User: An aspartate juts from a helix of my target, a firefly (Lampyridae) 3'-5' exonuclease, amid leucines and other charged side chains. What does a nanobody need at this site?

Target: MEKMKLRSSGPLEPKKIKKEVVDVKTLPFLKYRGKVEYYNNSIDCAISCDKLLQLANKTSEDFVLGFDMEWPFSFQTGSGKTALIQIAPNLNTCYLYHVSTLTKIPVVLYELLSHSKVKIVGVNIKNDIHKLSRDFPGIDSLRIVNNCIDLRPMARSAEQALSSYSMEKLVNHFLNMQINKSKNVRNSKWDVVPLSKEQIEYAATDAYASLKLYLHLKDLQVDVKDEFIN

Starting nanobody: QVQLQESGGGLVQAGGSLRLSCAASGSIFDDNTMGWYRQAPGKQRELVAAIYSSGYKRYANSVKGRFTISRDNAANTVYLQMNSLKPEDTAVYYCNVRLFLSAIDNYEYWGQGTQVTVSS

Computed backbone of the complex, before any changes:
């Protein structure tokens, strides 16, 4: 059995791919069906993050995590404190850290996000990290933003003609799926413990989608080399 | 562990057709790419066609319009329909499968190769 690292031979050469017009509503929904580990107290979050940190310490390659955050919003008080942090270390496992009742983020979670082997991926992810630093003491966002990979530049290199580079559009174009846009869940009370089944599925799907998009975009780079040569 | 079983190669006259197939067995991730590469004597191995689990397809320019890649996801099998074959298509054709679960859990497998010979 041979195991080979995916290689990039240079910048991805943009090529306009003629794609048949497809009504998005006919696409299957992207739904996370793997294991969800939901933790809502400091000790359980720390134990879980320590396991991920130990994996990061063992790898010789970048440990890429799908990442997202949720917080409550009201027109009267604006954006609330970060309530949920979602981490997908692989396509079969998603961790939900429901941190709304914590005054401090567990130190091991900060160490994980700032670890030299860790990358975190998402859309507009640096803004999330800046918010996390505003919401909790002891977080140096500069240590974490160097680990951020924004999906938008990666997607733009693969396809320059998209009308936007929102998560929804990326899932539509690159995965041939649609995402659930339910306003009831998106605008729900993320700070109320415990999360509902619908909130858990929504939140896990977002982190999963970030990782899935990253892996598919990286895999596309392998084959584009041969088109460039010809 | 994944094992690849290729079939469908052989000798054919120019202008003829062949259909290659490759069945993957073992621990197959839902997120994968299947494809065909070829290597002619004295040349480097080159991509012929790839099909992604999302359904995207890519072809080398030299085979566009003549070759068609397809897959059966339930059977984890990839096919290459090769029409209008030319002597320049003579090569060993290799099945390739890339599986990915994470950035660090990703794997690439190669078949043993099947000879395609196109006589004039």
């Amino acid at each position: 059995m041979e195991k080979m690292k995916l290689r990039s031979s240079g910048p991805l050469e943009p090529k306009k791919i003629k794609k048949e017009v497809v009504d998005v509503k006919t696409l299957p929904f992207l739904k996370y069906r793997g294991k969800v580990e939901y933790y809502n107290n400091s000790i359980d979050c720390a134990i879980s993050c320590d396991k991920l940190l130990q994996l990061a310490n063992k790898t010789s390659e970048d440990f890429v995590l799908g990442f997202d955050m949720e917080w409550p919003f009201s027109f009267q008080t604006g954006s609330g404190k970060t309530a949920l942090i979602q981490i997908a270390p692989n396509l079969n496992t998603c961790y939900l850290y429901h941190v709304s009742t914590l005054t401090k983020i567990p130190v091991v979670l900060y160490e994980l996000l700032s670890h030299s082997k860790v990358k975190i991926v998402g859309v507009n992810i640096k803004n999330d990290i800046h918010k996390l630093s505003r919401d909790f003491p002891g977080i140096d966002s500069l240590r974490i933003v160097n680990n951020c990979i924004d999906l938008r530049p990666m997607a733009r290199s693969a396809e320059q003609a998209l009308s936007s580079y929102s998560m929804e559009k990326l899932v539509n174009h690159f995965l041939n799926m649609q995402i659930n846009k339910s306003k009831n869940v998106r605008n729900s009370k993320w700070d109320v413990v415990p999360l509902s089944k619908e909130q858990i599925e929504y939140a896990a799907t977002d982190a999963y989608a970030s990782l899935k998009l990253y892996l598919h975009l990286k895999d596309l780079q392998v084959d584009v080399k041969d088109e460039f040569i010809n | 562990q994944v094992q690849l079983q290729e079939s469908g190669g052989g000798l054919v006259q120019a202008g003829g057709s062949l259909r290659l197939s490759c069945a993957a067995s073992g621990s197959i991730f839902d997120d994968n790419t299947m494809g065909w590469y070829r290597q002619a004597p004295g040349k480097q191995r080159e991509l012929v066609a790839a099909i992604y689990s999302s359904g995207y397809k890519r072809y080398a320019n030299s085979v566009k319009g003549r070759f068609t890649i397809s897959r059966d996801n339930a059977a984890n099998t990839v096919y290459l329909q090769m029409n209008s074959l030319k002597p320049e298509d003579t090569a060993v054709y290799y099945c390739n499968v890339r599986l990915f679960l994470s950035a660090i859990d990703n794997y690439e497998y190669w078949g043993q190769g099947t000879q395609v010979t196109v006589s004039s």

Model: That aspartate, D219, and the target's D223 form salt bridges with binder R98, while CDR3 reaches the target's loops around E61 and L91. Every structure and binding verdict here comes from prediction, not measurement. Numbering is sequential along each chain, with no antibody scheme. Mutated residues are always the binder's, and their contact partners the target's. Each variant is compared with the parent, the best design so far.

User: D31 forms a salt bridge with K212, S53 grazes H216, S102 rests on N90, and Y107 has no lasting partner. D31T/S53R/S102D/Y107W: keep or toss?

Model: Toss; predicted binding worsens sharply. No reliable binding arrangement emerges, so the contacts cannot say why.

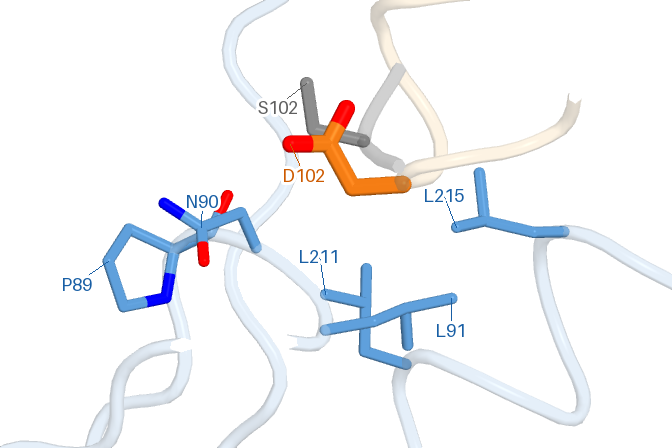
S102D overlaid on the parent's pose near target N90 and L91, with the old side chain gray, the new orange and target residues blue. Dashes in these pictures mark polar contacts in a single prediction; some don't hold up in repeat predictions, and the text doesn't count them.

User: S54 meets L175 and N176, F100 lies against L215, H216 and D219, and L101 against N90, L91 and N92. Following S54I/F100A/L101F, how does binding compare?

Model: It is predicted to be far worse. The binder shifts, I54 lacks the backbone hydrogen bond to N176, A100 reaches only L215, and F101 keeps its backbone bond to L91 but not the packing. Removing the ring at 100 may leave the helix poorly covered.

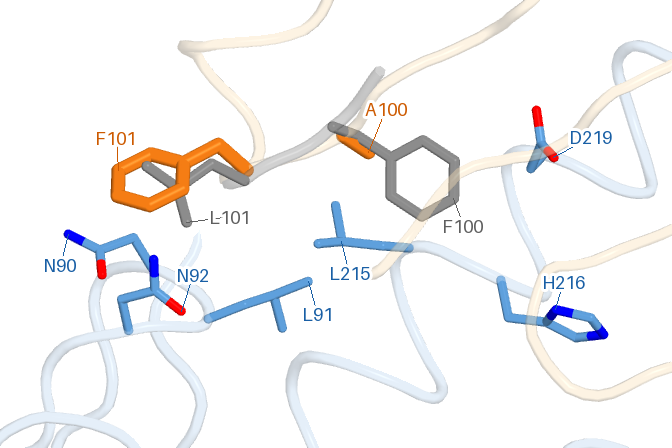
L101F and F100A beside target N90, L91, N92, L215 and D219.

User: Y56 contacts H173 and F174, R58 skims the helix around D223, R98 pairs with both aspartates, and N106 has no regular contact. Tighter or looser after Y56T/R58W/R98L/N106I?

Model: Much looser, by prediction, with no dependable placement. Losing the positive charge facing D219 is one plausible cause, and losing Y56's ring another.

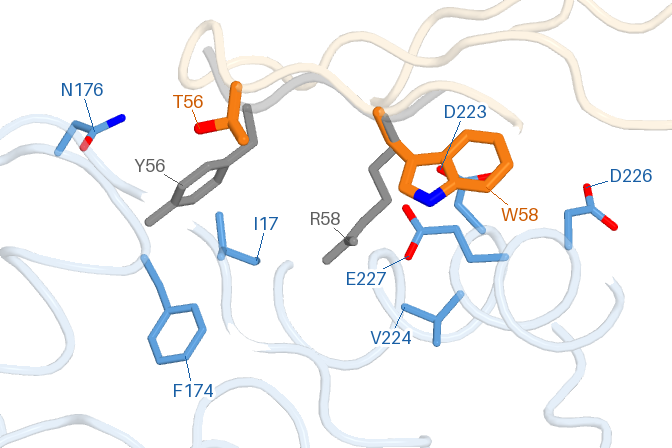
Y56T and R58W overlaid on the parent's pose near target F174, N176 and D223.

User: A103 touches V64, while D31, Y56 and R58 sit as before. Would D31T/Y56S/R58W/A103N make the complex more or less stable?

Model: Far less stable in the model, and its geometry is uncertain. Again Y56 shrinks while R58 becomes bulky and neutral, but neither change is isolated.

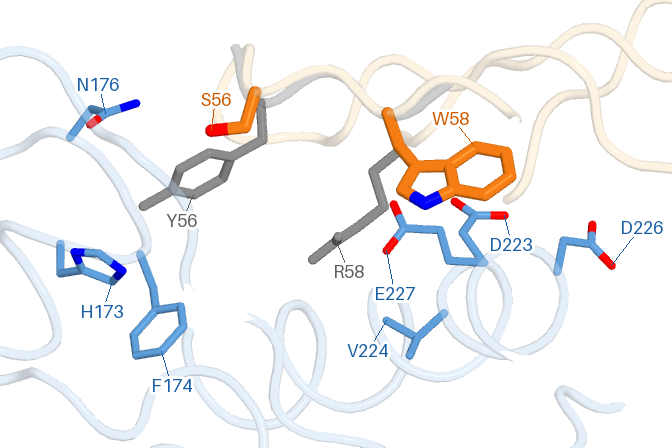
Y56S and R58W overlaid on the parent's pose near target H173, F174 and D223.

User: Y52 in CDR2 leans on L220 and hydrogen-bonds to D223, D31 holds K212 and H216, and Y107 is free. Keep or toss D31N/Y52L/Y107H?

Model: Toss; computed binding falls steeply. In a shifted pose, N31 hydrogen-bonds to K212 and H216, but L52 touches only H216. Leucine probably cannot replace tyrosine's reach and hydroxyl.

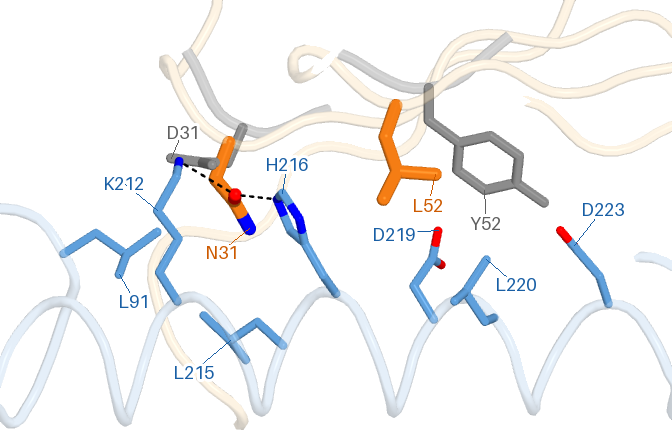
D31N and Y52L with target K212, H216, L220 and D223.

User: D31 also rests on L91, while in CDR3 A103 touches V64 and I104 touches E61. How does D31H/A103S/I104L compare with the parent?

Model: It is predicted to bind better and becomes the parent. The pose adjusts, and H31 nestles against L91, K212, L215 and H216, hydrogen-bonding to K212. S103 bonds to the backbone of D62 and V64, and L104 spreads over T59, E61 and F63. Broader packing and a small hydroxyl suited to exposed backbone seem to outweigh the lost salt bridge, though the mutations' shares are unknown.

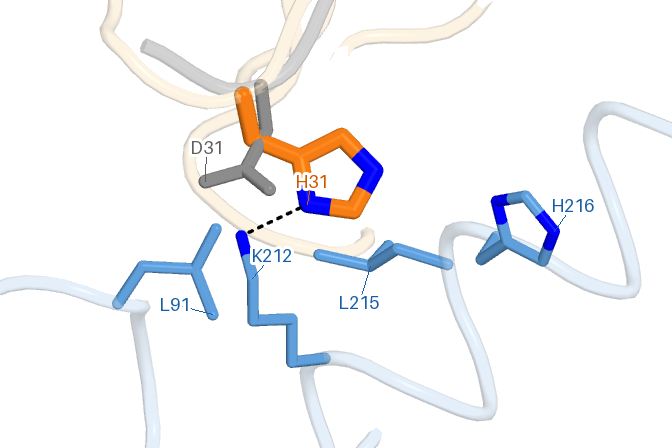
D31H among target L91, K212, L215 and H216.

User: R98 still pairs with D219 and D223, F100 now rests on D219, L101 lines the N90 loop, and Y59 has no steady partner. Tighter or looser after Y59R/R98K/F100P/L101V?

Model: Much looser, as modelled. K98 pairs only with D219, P100 touches L215, V101 retains just the backbone bond, and R59 brushes L12 and E13. The binder moves, and its framework residues Y37 and L47 lose D223. Proline may distort CDR3, and valine looks too short to pack.

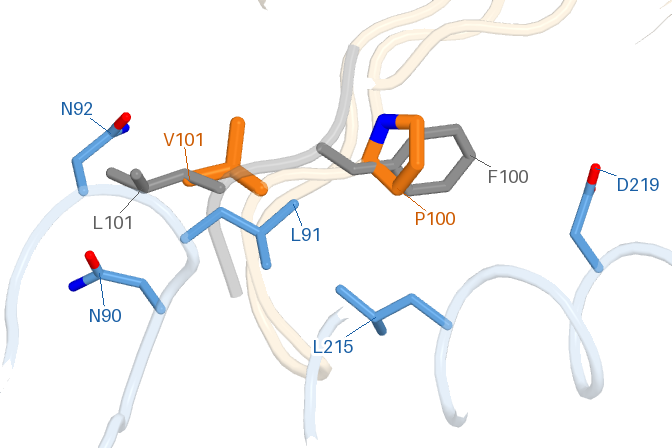
L101V and F100P near target N90, L91, L215 and D219.

User: R58 lies on L220, Y59 is free, and S103 bonds to the D62 and V64 backbone. Would R58K/Y59D/S103Y leave the complex more or less stable?

Model: Less stable, the prediction says. Y103 packs against L6, D62, V64 and Y214 but gives up serine's hydrogen bonds, and binder L104 loses T59. New bonds from binder K58 and Y52 to the helix apparently do not compensate.

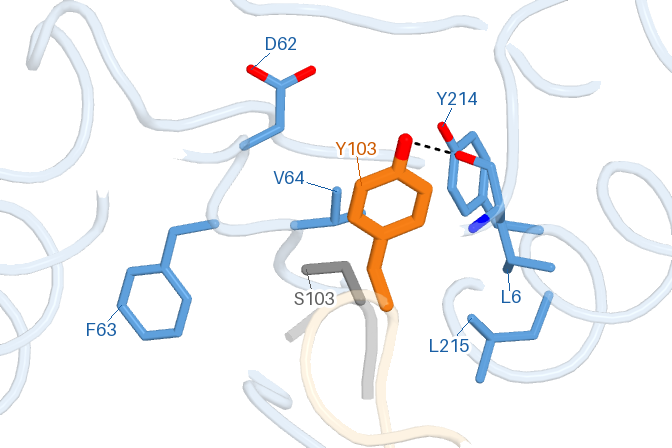
S103Y among target L6, D62, V64 and Y214.

User: R58 touches L220, L101 and S102 meet N90, and L104 covers T59, E61 and F63. Keep or toss R58Q/L101Y/S102Q/L104F?

Model: Toss; expected binding is far weaker. Without a trustworthy pose, the cause stays open.

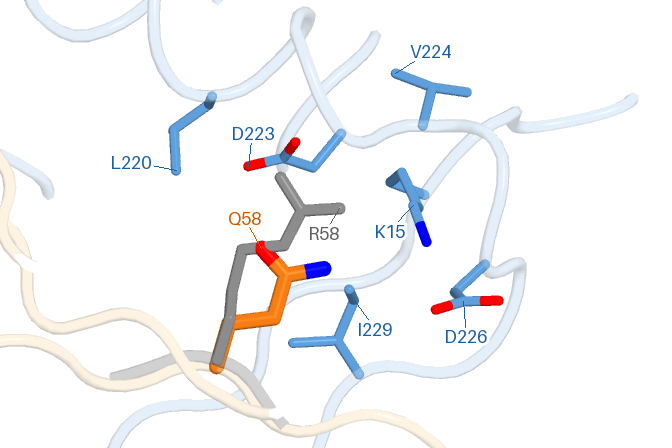
R58Q overlaid on the parent's pose near target L220, D223 and V224.

User: Y52 now lies across H216, D219 and L220, while S103 and L104 hold the stretch around D62. Following Y52R/S103N/L104F, how does the binder compare?

Model: It is modelled as binding far worse, with no settled position. Arginine may fit the helix less well than tyrosine, or the larger CDR3 residues may crowd their site.

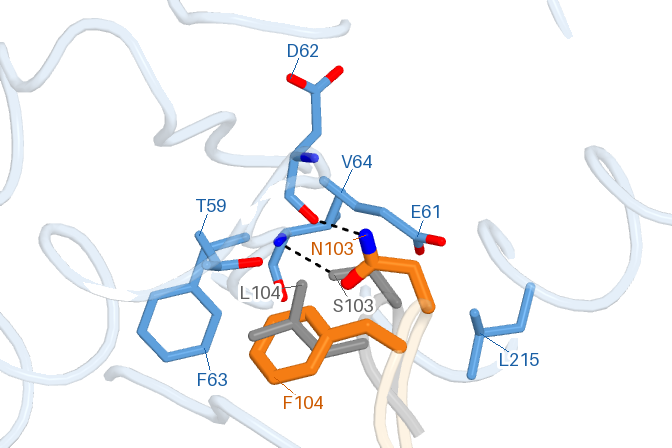
S103N and L104F near target T59, E61, D62, F63 and V64.

User: T33 hydrogen-bonds to D219, Y52 covers the helix, S102 touches N90, and S103 holds D62 and V64. Tighter or looser with T33N/Y52T/S102Y/S103R?

Model: Far looser in the prediction, which finds no convincing fit. Losing Y52's ring and enlarging both serines are plausible causes.

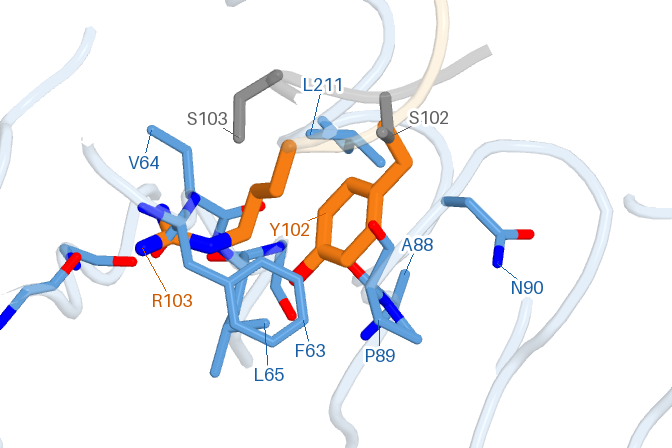
S103R and S102Y overlaid on the parent's pose near target F63, V64, P89 and N90.

User: S53 and L99 lack steady partners, R98 pairs with both aspartates, and L101 lines N90 through N92. Would S53D/R98K/L99N/L101Y make the complex more or less stable?

Model: More stable, as computed, so this becomes the parent. D53 gains a salt bridge to K212, K98 keeps the one to D219, and N99 stays free. Y101 hydrogen-bonds to N90 and preserves the backbone bond with L91. As the pose shifts, binder Y52 gains a hydrogen bond to D219 and T33 loses its own. The new polar pairings probably help, but R98K and L101Y each appeared in a much poorer variant, so context seems to matter.

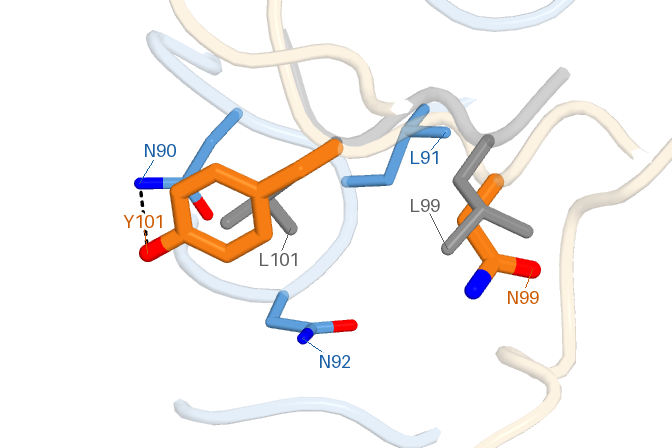
L101Y and L99N with target N90, L91 and N92.

User: H31 now sits against L91, Y208 and K212. T33 grazes D219, K98 pairs with it, and F100 covers it. H31A/T33K/K98R/F100D: keep or toss?

Model: Toss; predicted binding drops greatly, although K33 and R98 both form salt bridges with D219. A31 loses steady contact, and D100 puts a negative charge beside D219. Repulsion and lost packing likely dominate.

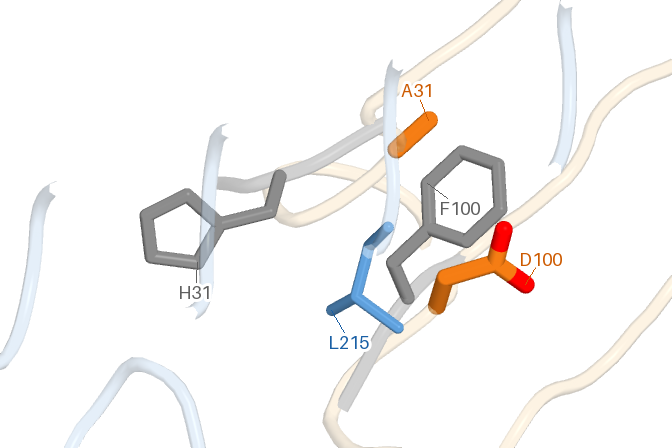
H31A and F100D near target L215, with the parent overlaid on the variant's pose.

User: Y56 contacts H173, F174, H216 and L220, F100 covers D219, S102 meets N90, and S103 holds D62 and V64. How does Y56L/F100W/S102E/S103N compare with the parent?

Model: Its computed binding is far worse, and no credible pose shows why. The result does echo the earlier variants that replaced Y56, F100 or S103.

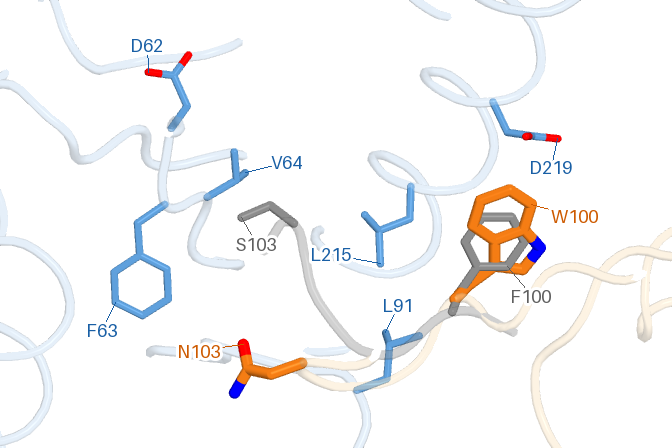
S103N and F100W overlaid on the parent's pose near target D62, V64, L215 and D219.

User: Which design comes out best, and what does this target want?

Model: The best predicted binder carries D31H/A103S/I104L plus S53D/R98K/L99N/L101Y: QVQLQESGGGLVQAGGSLRLSCAASGSIFDHNTMGWYRQAPGKQRELVAAIYDSGYKRYANSVKGRFTISRDNAANTVYLQMNSLKPEDTAVYYCNVKNFYSSLDNYEYWGQGTQVTVSS

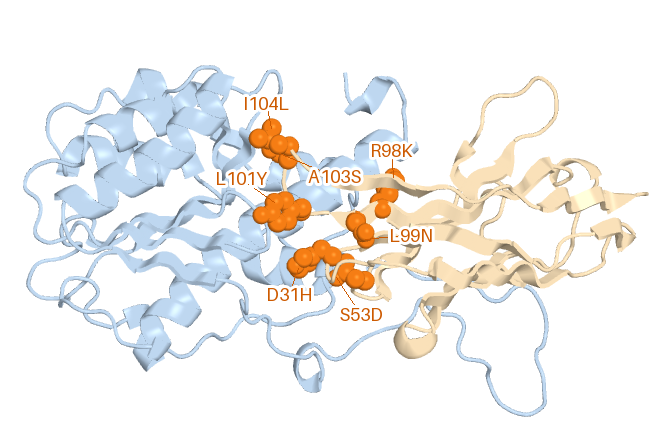
The whole final complex, target pale blue and binder pale orange, with side chains changed from the start as orange spheres.

Along the target's helix, the predictions favor rings at binder H31, Y52, Y56 and F100, supported by complementary charges: binder D53 against K212, K98 against D219, and R58 against D223, which framework Y37 and L47 also hold.

In CDR3, they favor a residue at 101 long enough to pack on N90 and N92 while its backbone bonds to L91, serine at 102, a small hydroxyl at 103 for the D62 and V64 backbone, and leucine at 104 against L55 and F63.

They argue against an acid beside D219, stripping those rings, or enlarging the CDR3 serines. Because the mutations always came in groups, each single-position preference remains an inference.